A binder for this site on an exosome protein from the TACK group of archaea had to cover a chemically mixed surface. Exposed strands placed aromatic and aliphatic side chains among arginines and glutamates, so burying the nonpolar patches risked stranding a charge. All structures and binding outcomes here were computed predictions, not measurements.

Target sequence, possibly one domain of the protein: MKKMTYFTAEISTMIYPTEVESRVKELILSLCGEGCEIREERFSSHYGYSFRVLTCTLSGEPAESLLRRIICSLDRFDLISLLENLDSHVEGRNLYIRLSKQDLALGRFKLYRGDPGGYLRLRFLLRISGSDRIREEMMRVGEGCTQT

Starting nanobody, numbered sequentially along the chain: QVQLVESGGGSVQAGGSLRLSCAASGSTLSNYNFGWFRQAPGKEREGVAALGARTGNTYYANSVKGRFTVSLDNAKNTVYLQMNSLKPEDTALYYCAAVKSRDEDEIVPFGYAYWGQGTQVTVSA

In silico complex, binder last:
């Protein structure tokens, strides 16, 4: 019987040169809340391009609440697809989800599918491990969603 | 599933060089993104360099660009960080980290699932 004491969520994204920084920060804050501290780091690719990486981390109930919100708000087809292919999104206790930036800016929760607008990357460190157990928990959370 | 062990740390004078090694085991490494991180006492951990084993793409923090080089030896399952022109500001505990890569993923210097225990680098003036 293994219960972990941690539950964290990490939200991260890159700011491309063509993007408005304040709008990208609004997307992160829309997920993590106004009190979230956004950390910025600057990098250069091998080819000389500079870019910025924004990160926000949540722990405990805020992180659990975010996962529930994503499960309940994610497009129904995308949620089914995520659950069917969960092995590729799970490593140990880590659950990885990539949300489309373009759709999130329009108020829609959809999985990233390679469009040029990029993604926000979510890493949930869960109390449980393994795809089968995680799938069961996500389905249980989905049953508790209040939206119609 | 992936185990990472760093080595190669030590003490050098400013202007010197060190090569850190990160021996990886437990899975096929061609499907992983690797990163080097560092943390000085009292500071937050920061990304230093990253490498995608599948793509060969590399990324560097601006503070180390031109001085540090990350590389991979697939035959030895080892990731290296060559550190040249070292400065006292490079003094830190250096960590190797890994995360499974997806086909569409770009390398990012965060979100790593596996971590080594770290190797100390000390640069004296």
């Amino acid at each position: 019987m293994k219960k972990m004491t941690y539950f964290t969520a990490e939200i991260s994204t890159m700011i491309y040169p063509t993007e408005v920084e304040s709008r990208v920060k609004e997307l992160i804050l829309s997920l993590c809340g106004e009190g979230c501290e956004i950390r910025e780091e600057r990098f250069s690719s091998h080819y000389g391009y500079s870019f910025r990486v924004l990160t926000c981390t949540l722990s405990g109930e805020p992180a659990e609440s975010l996962l529930r919100r994503i499960i309940c708000s994610l497009d129904r087809f995308d949620l089914i697809s995520l659950l069917e292919n969960l092995d590729s999104h799970v490593e140990g206790r880590n659950l990885y989800i990539r949300l489309s930036k373009q759709d999130l800016a329009l108020g829609r929760f959809k999985l990233y599918r390679g469009d040029p607008g990029g993604y926000l990357r979510l890493r949930f460190l869960l109390r449980i491990s393994g795809s089968d157990r995680i799938r069961e928990e996500m389905m249980r959370v989905g049953e508790g969603c209040t939206q119609t | 599933q992936v185990q990472l062990v760093e080595s190669g740390g030590g003490s050098v004078q400013a202007g010197g060089s060190l090569r850190l090694s990160c021996a990886a085991s437990g899975s096929t490494l061609s499907n992983y993104n690797f990163g080097w991180f560092r943390q000085a006492p009292g500071k937050e951990r920061e990304g230093v360099a990253a490498l995608g084993a599948r793509t060969g793409n590399t990324y560097y923090a601006n503070s180390v660009k031109g001085r540090f080089t990350v590389s991979l030896d697939n035959a030895k399952n080892t990731v290296y960080l060559q550190m040249n022109s070292l400065k006292p500001e490079d003094t830190a505990l250096y960590y190797c980290a890994a995360v499974k890569s997806r086909d569409e993923d770009e390398i990012v210097p965060f979100g790593y699932a596996y971590w080594g225990q770290g190797t100390q680098v000390t640069v004296s003036a």

In the starting model, the nanobody's framework and CDR2 lay along the target's Arg39 to His46 stretch, partly through backbone hydrogen bonds. CDR3 reached across the strands bearing target Ser12, Val53, Tyr96, Arg98 and Arg121, while CDR1 met Glu91.

The first candidate carried Phe110Ser in CDR3, and in its presence predicted binding was diminished. The phenylalanine had rested against target Ser12 and Val53, with its backbone bonded to Arg121. Serine hydrogen-bonded to Glu10 and Arg121, but the packing disappeared, as did the contact between binder Pro109 and target Val53. New polar contacts apparently could not replace nonpolar cover.

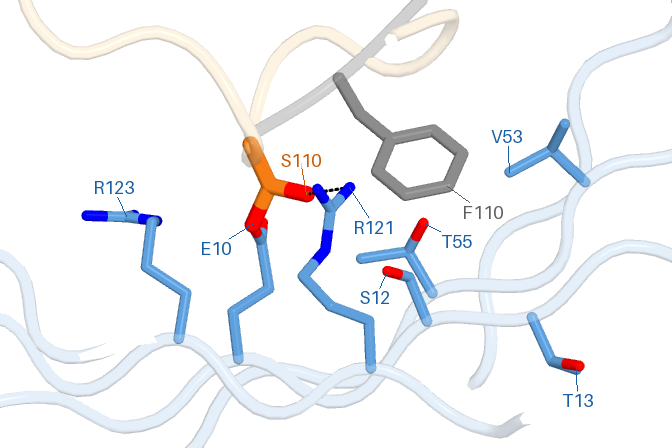
Phe110Ser, with the old side chain in gray, the new one in orange and target residues, including Glu10, Ser12, Val53 and Arg121, in blue. Only one of the repeated predictions is pictured each time, with dashes for its possible hydrogen bonds; only those that persist from model to model count as bonds in the text.

Carrying Arg102Asn in CDR3, the modelled complex was less stable than the running best. Arginine had hydrogen-bonded to the backbone of target Ser88 and lain against Tyr96, although it sat near the like-charged Arg121. Asparagine removed that repulsion but only grazed Arg98, suggesting that reach and packing surface mattered here.

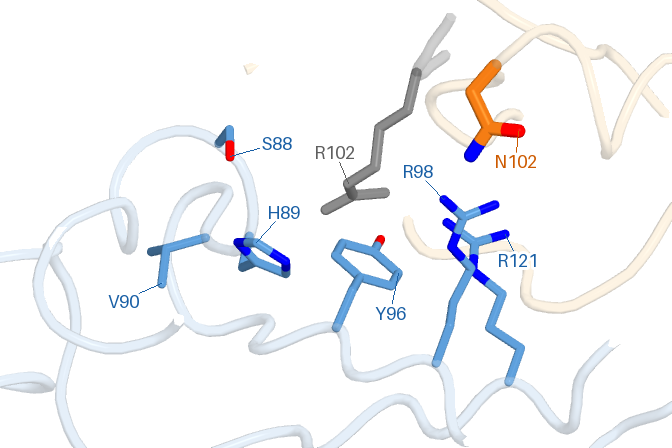
Arg102Asn near target Ser88, Tyr96, Arg98 and Arg121.

Predicted affinity following Ile107Val was essentially unchanged. Neither side chain at this CDR3 position held a steady target contact, so removing a methyl group plausibly cost little. Elsewhere, binder Phe110 gained packing on target Met14 and binder Arg102 lost it on Tyr96. The substitution was not kept.

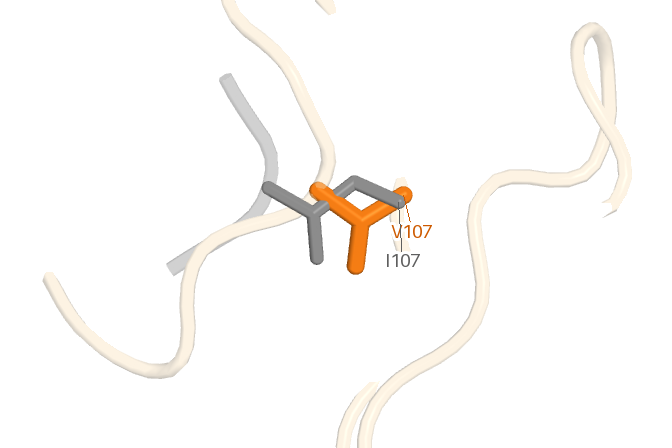
Ile107Val, with no target residue close enough to be drawn.

The Glu104Gln candidate was predicted to bind less tightly than the running best. This CDR3 glutamate had formed a salt bridge with target Arg98, and the variant could not be placed confidently on the target. Glutamine keeps the shape but drops the charge, which pointed to a useful role for acid near that arginine.

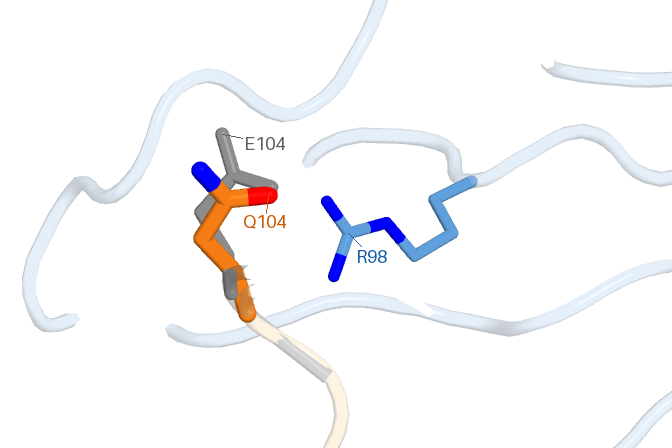
Glu104Gln beside target Arg98.

With Ala113Met in CDR3, predicted binding fell sharply. Alanine had only brushed target Asn94 and Tyr96, and the methionine variant yielded no reliable pose. The longer side chain may have found too little room.

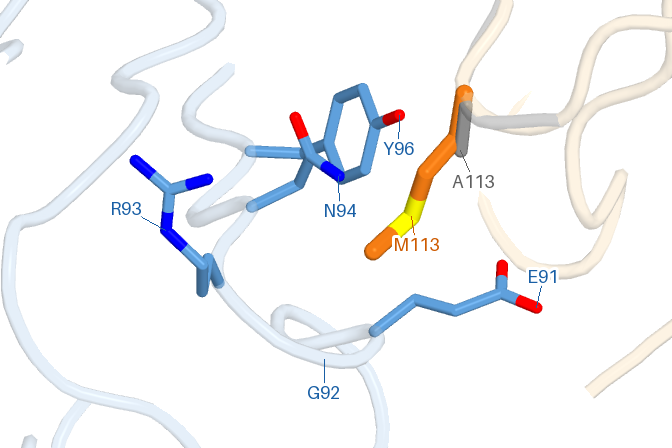
Ala113Met laid onto the earlier design's pose, near target Glu91, Asn94 and Tyr96.

The complex carrying Tyr32Arg in CDR1 was computed to be far less stable than the running best. Tyrosine had hydrogen-bonded to target Glu91. Arginine could in principle have paired with that acid, yet no dependable binding mode emerged. The rigid ring may have positioned its donor, or supported the loops, in a way arginine could not.

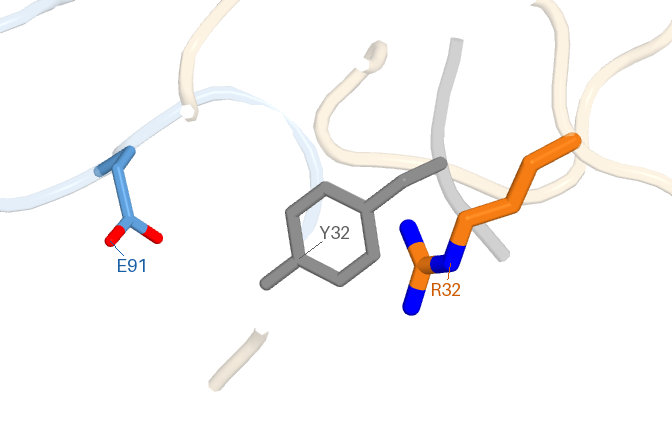
Tyr32Arg beside target Glu91.

Predicted affinity after combining Ile107Val and Phe110Ser came out lower. Val107 now touched target Phe51, but Ser110 merely skimmed Glu10, Ser12 and Arg123. Binder Pro109 again lost target Val53, and binder Gly111 lost its backbone bond to Glu10. Given the single substitutions, the missing phenylalanine was the likely cause.

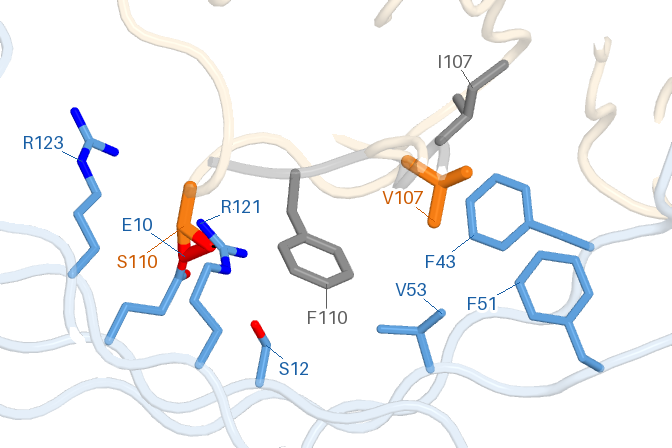
Ile107Val and Phe110Ser, with the old binder laid onto the new pose, near target Ser12, Phe51, Val53 and Arg123.

The candidate with Asp105Tyr and Gly111Ile, both in CDR3, was expected to bind less tightly than the running best. Asp105 had made no lasting contact, whereas the Gly111 backbone had bonded to target Glu10 and Tyr96. The variant's placement was uncertain. A branched side chain could have disturbed that close backbone approach, but the substitutions were not tested separately.

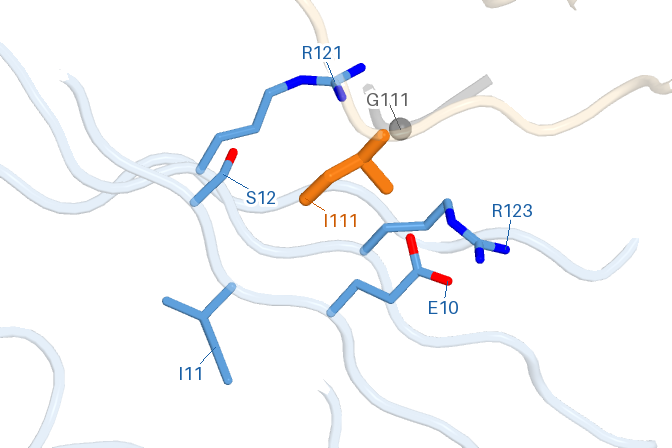
Gly111Ile near target Glu10, Ser12, Arg121 and Arg123.

In the presence of Tyr112Leu, modelled binding was greatly diminished. This CDR3 tyrosine had made only glancing contact with target Tyr96 and Arg123, yet the leucine variant had no trustworthy pose. Those contacts did not explain so large a loss; the ring may instead have helped to shape the loop.

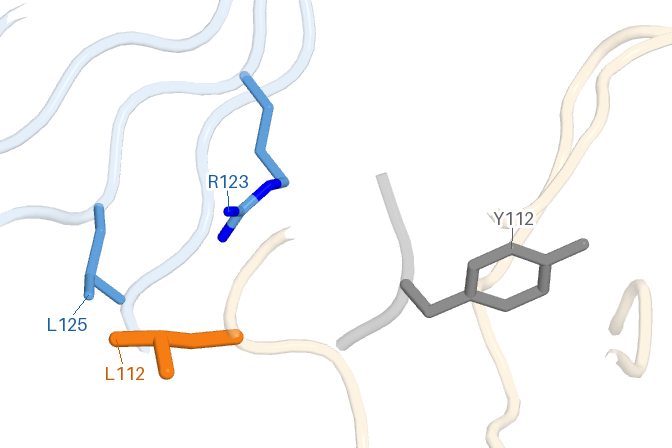
Tyr112Leu laid onto the earlier design's pose, near target Arg123 and Leu125.

Carrying Tyr59Leu in CDR2, the predicted complex was far more stable than the running best. Tyrosine had packed against target Ser45 and Phe51, while leucine settled against Phe43. A compact nonpolar side chain may have fitted this aromatic patch better, though the contact change alone hardly accounted for the size of the gain. This candidate became the running best.

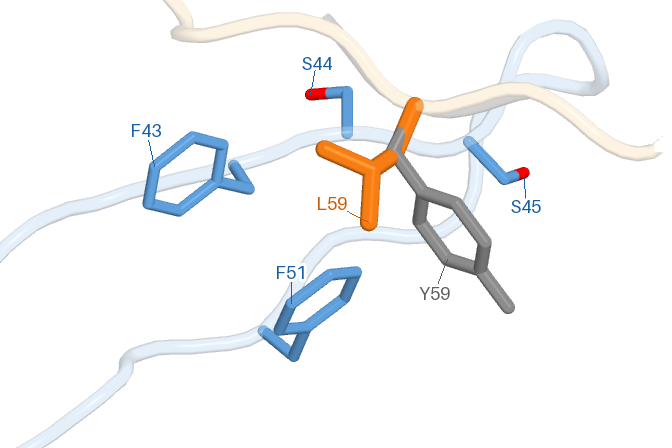
Tyr59Leu among target Phe43, Ser44, Ser45 and Phe51.

Computed affinity following Val108Trp and Tyr112His in CDR3 was much lower. Val108 had lightly touched target Met14, Tyr119 and Arg121, and Tyr112 had been similarly peripheral. No convincing complex formed in the model. Crowding by tryptophan or loss of the tyrosine could each have been responsible.

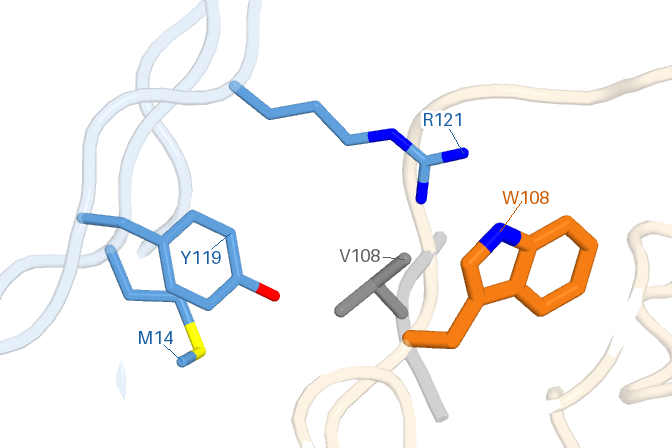
Val108Trp near target Met14, Tyr119 and Arg121.

The candidate pairing Arg102Phe with Tyr114His in CDR3 was predicted to bind more tightly than the running best. Phenylalanine gave up arginine's bond to the target's Ser88 backbone and packed against His89, Tyr96, Ile97, Arg98 and Arg121. A neutral ring can lie against arginines without repelling them, which plausibly suited this spot. His114 kept tyrosine's packing on target Glu91 and added a hydrogen bond, while binder Glu106 gained a salt bridge to Arg121. Neither substitution could be credited alone, and both joined Leu59 in the running best.

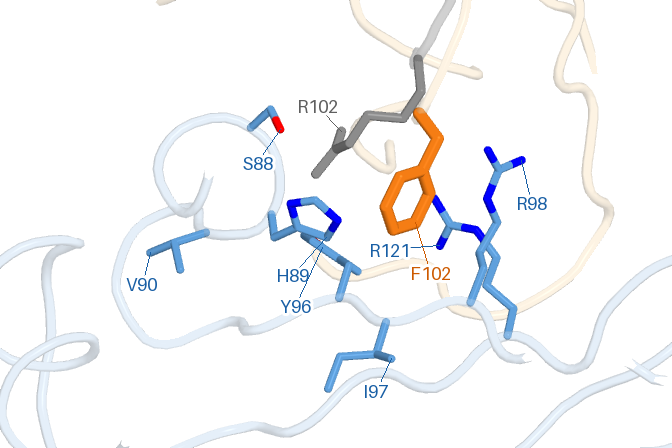
Arg102Phe among target His89, Tyr96, Ile97, Arg98 and Arg121.

With Ile107Phe and Val108Asp in CDR3, predicted binding dropped steeply. Both original residues had grazed target Met14, and Val108 had also approached Tyr119 and Arg121. The variant's position on the target was unresolved. Added bulk or a charge beside methionine might have unsettled the loop, but the two could not be distinguished.

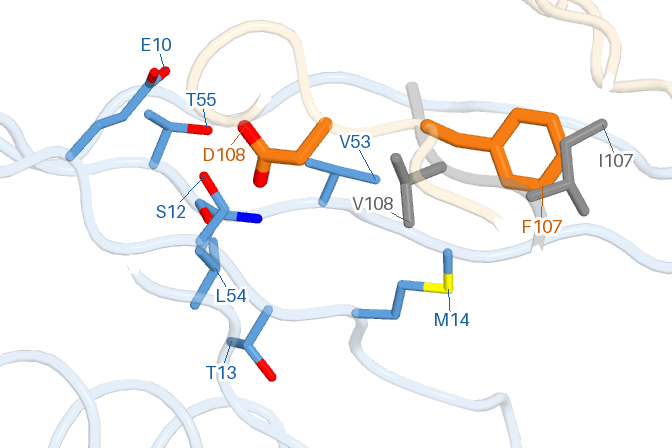
Ile107Phe and Val108Asp laid onto the earlier design's pose, near target Ser12, Met14 and Val53.

The modelled complex carrying Tyr112Asn was far less stable than the running best. The tyrosine had been just within reach of target Glu10 and Arg123, and the asparagine variant gave no credible pose. Leucine, histidine (in a pair) and asparagine had now all fared badly here, consistent with a structural role for the large ring.

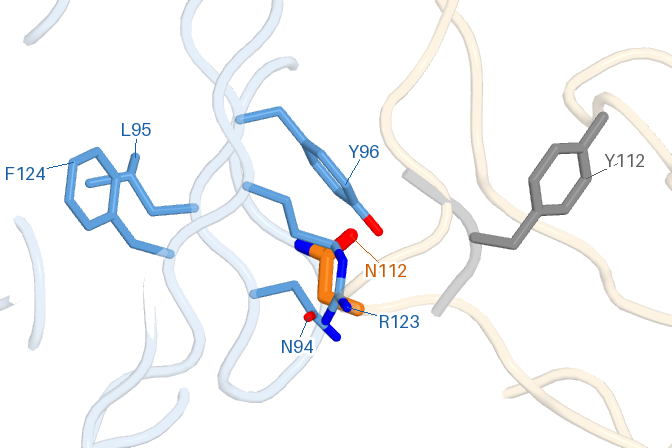
Tyr112Asn laid onto the earlier design's pose, near target Asn94, Tyr96 and Arg123.

Predicted affinity following Leu29Phe and Phe102Glu turned out much lower. Position 29 in CDR1 had no steady target contact before or after. Glu102 formed salt bridges with target Arg98 and Arg121 but lost the packing on His89, Tyr96 and Ile97, and binder Glu106 lost its own bridge to Arg121. Charge pairing seemed a poor substitute for the ring, although an indirect effect of Leu29Phe could not be excluded.

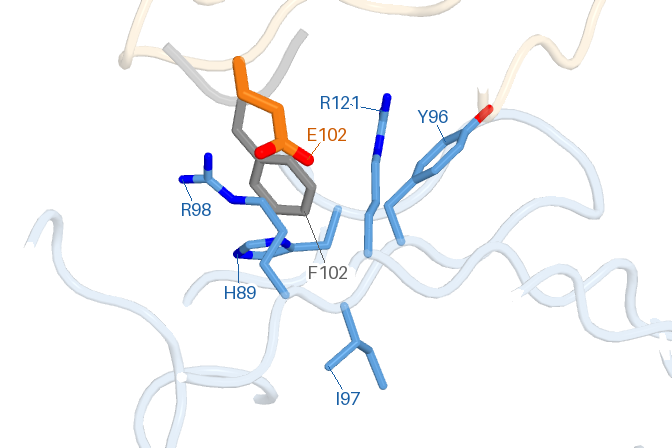
Phe102Glu near target His89, Tyr96, Arg98 and Arg121.

The best design overall carried Tyr59Leu, Arg102Phe and Tyr114His, and was predicted to bind far better than the start, with a confidently modelled interface.

Final sequence: QVQLVESGGGSVQAGGSLRLSCAASGSTLSNYNFGWFRQAPGKEREGVAALGARTGNTLYANSVKGRFTVSLDNAKNTVYLQMNSLKPEDTALYYCAAVKSFDEDEIVPFGYAHWGQGTQVTVSA

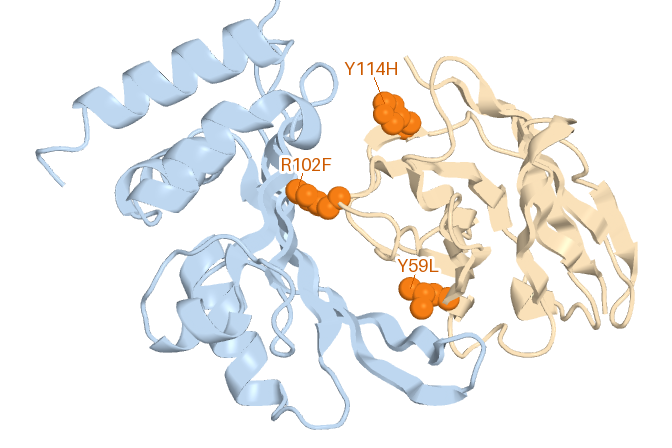
The final complex, with the target in pale blue, the binder in pale orange and side chains that differ from the start as orange spheres.

For this target, the predictions favored nonpolar packing with polar partners around it. Binder position 59 preferred leucine beside the target's Phe43 and Phe51; in the final model it lay against Ser45 and Phe51. Phe110, helped by Pro109, covered the patch around target Ser12, Met14 and Val53. The best design placed phenylalanine at 102, against target Tyr96 and the flanking arginines, together with His114, which joined Tyr32 in hydrogen-bonding to Glu91.

Acidic CDR3 residues were favored near target Arg98 and Arg121, a role filled by Asp103 and Glu106 in the final model. The framework's backbone bonds along target Glu41 to Ser44, and the salt bridge from binder Glu44 to target Arg39, persisted but were never tested by substitution.

The predictions argued against serine at binder position 110, short polar or acidic residues at 102, arginine at 32 and neutralizing Glu104. They favored keeping Tyr112 and a small residue at 113 despite their sparse starting contacts and, less certainly because the evidence came from paired substitutions, leaving Val108 and Gly111 in place.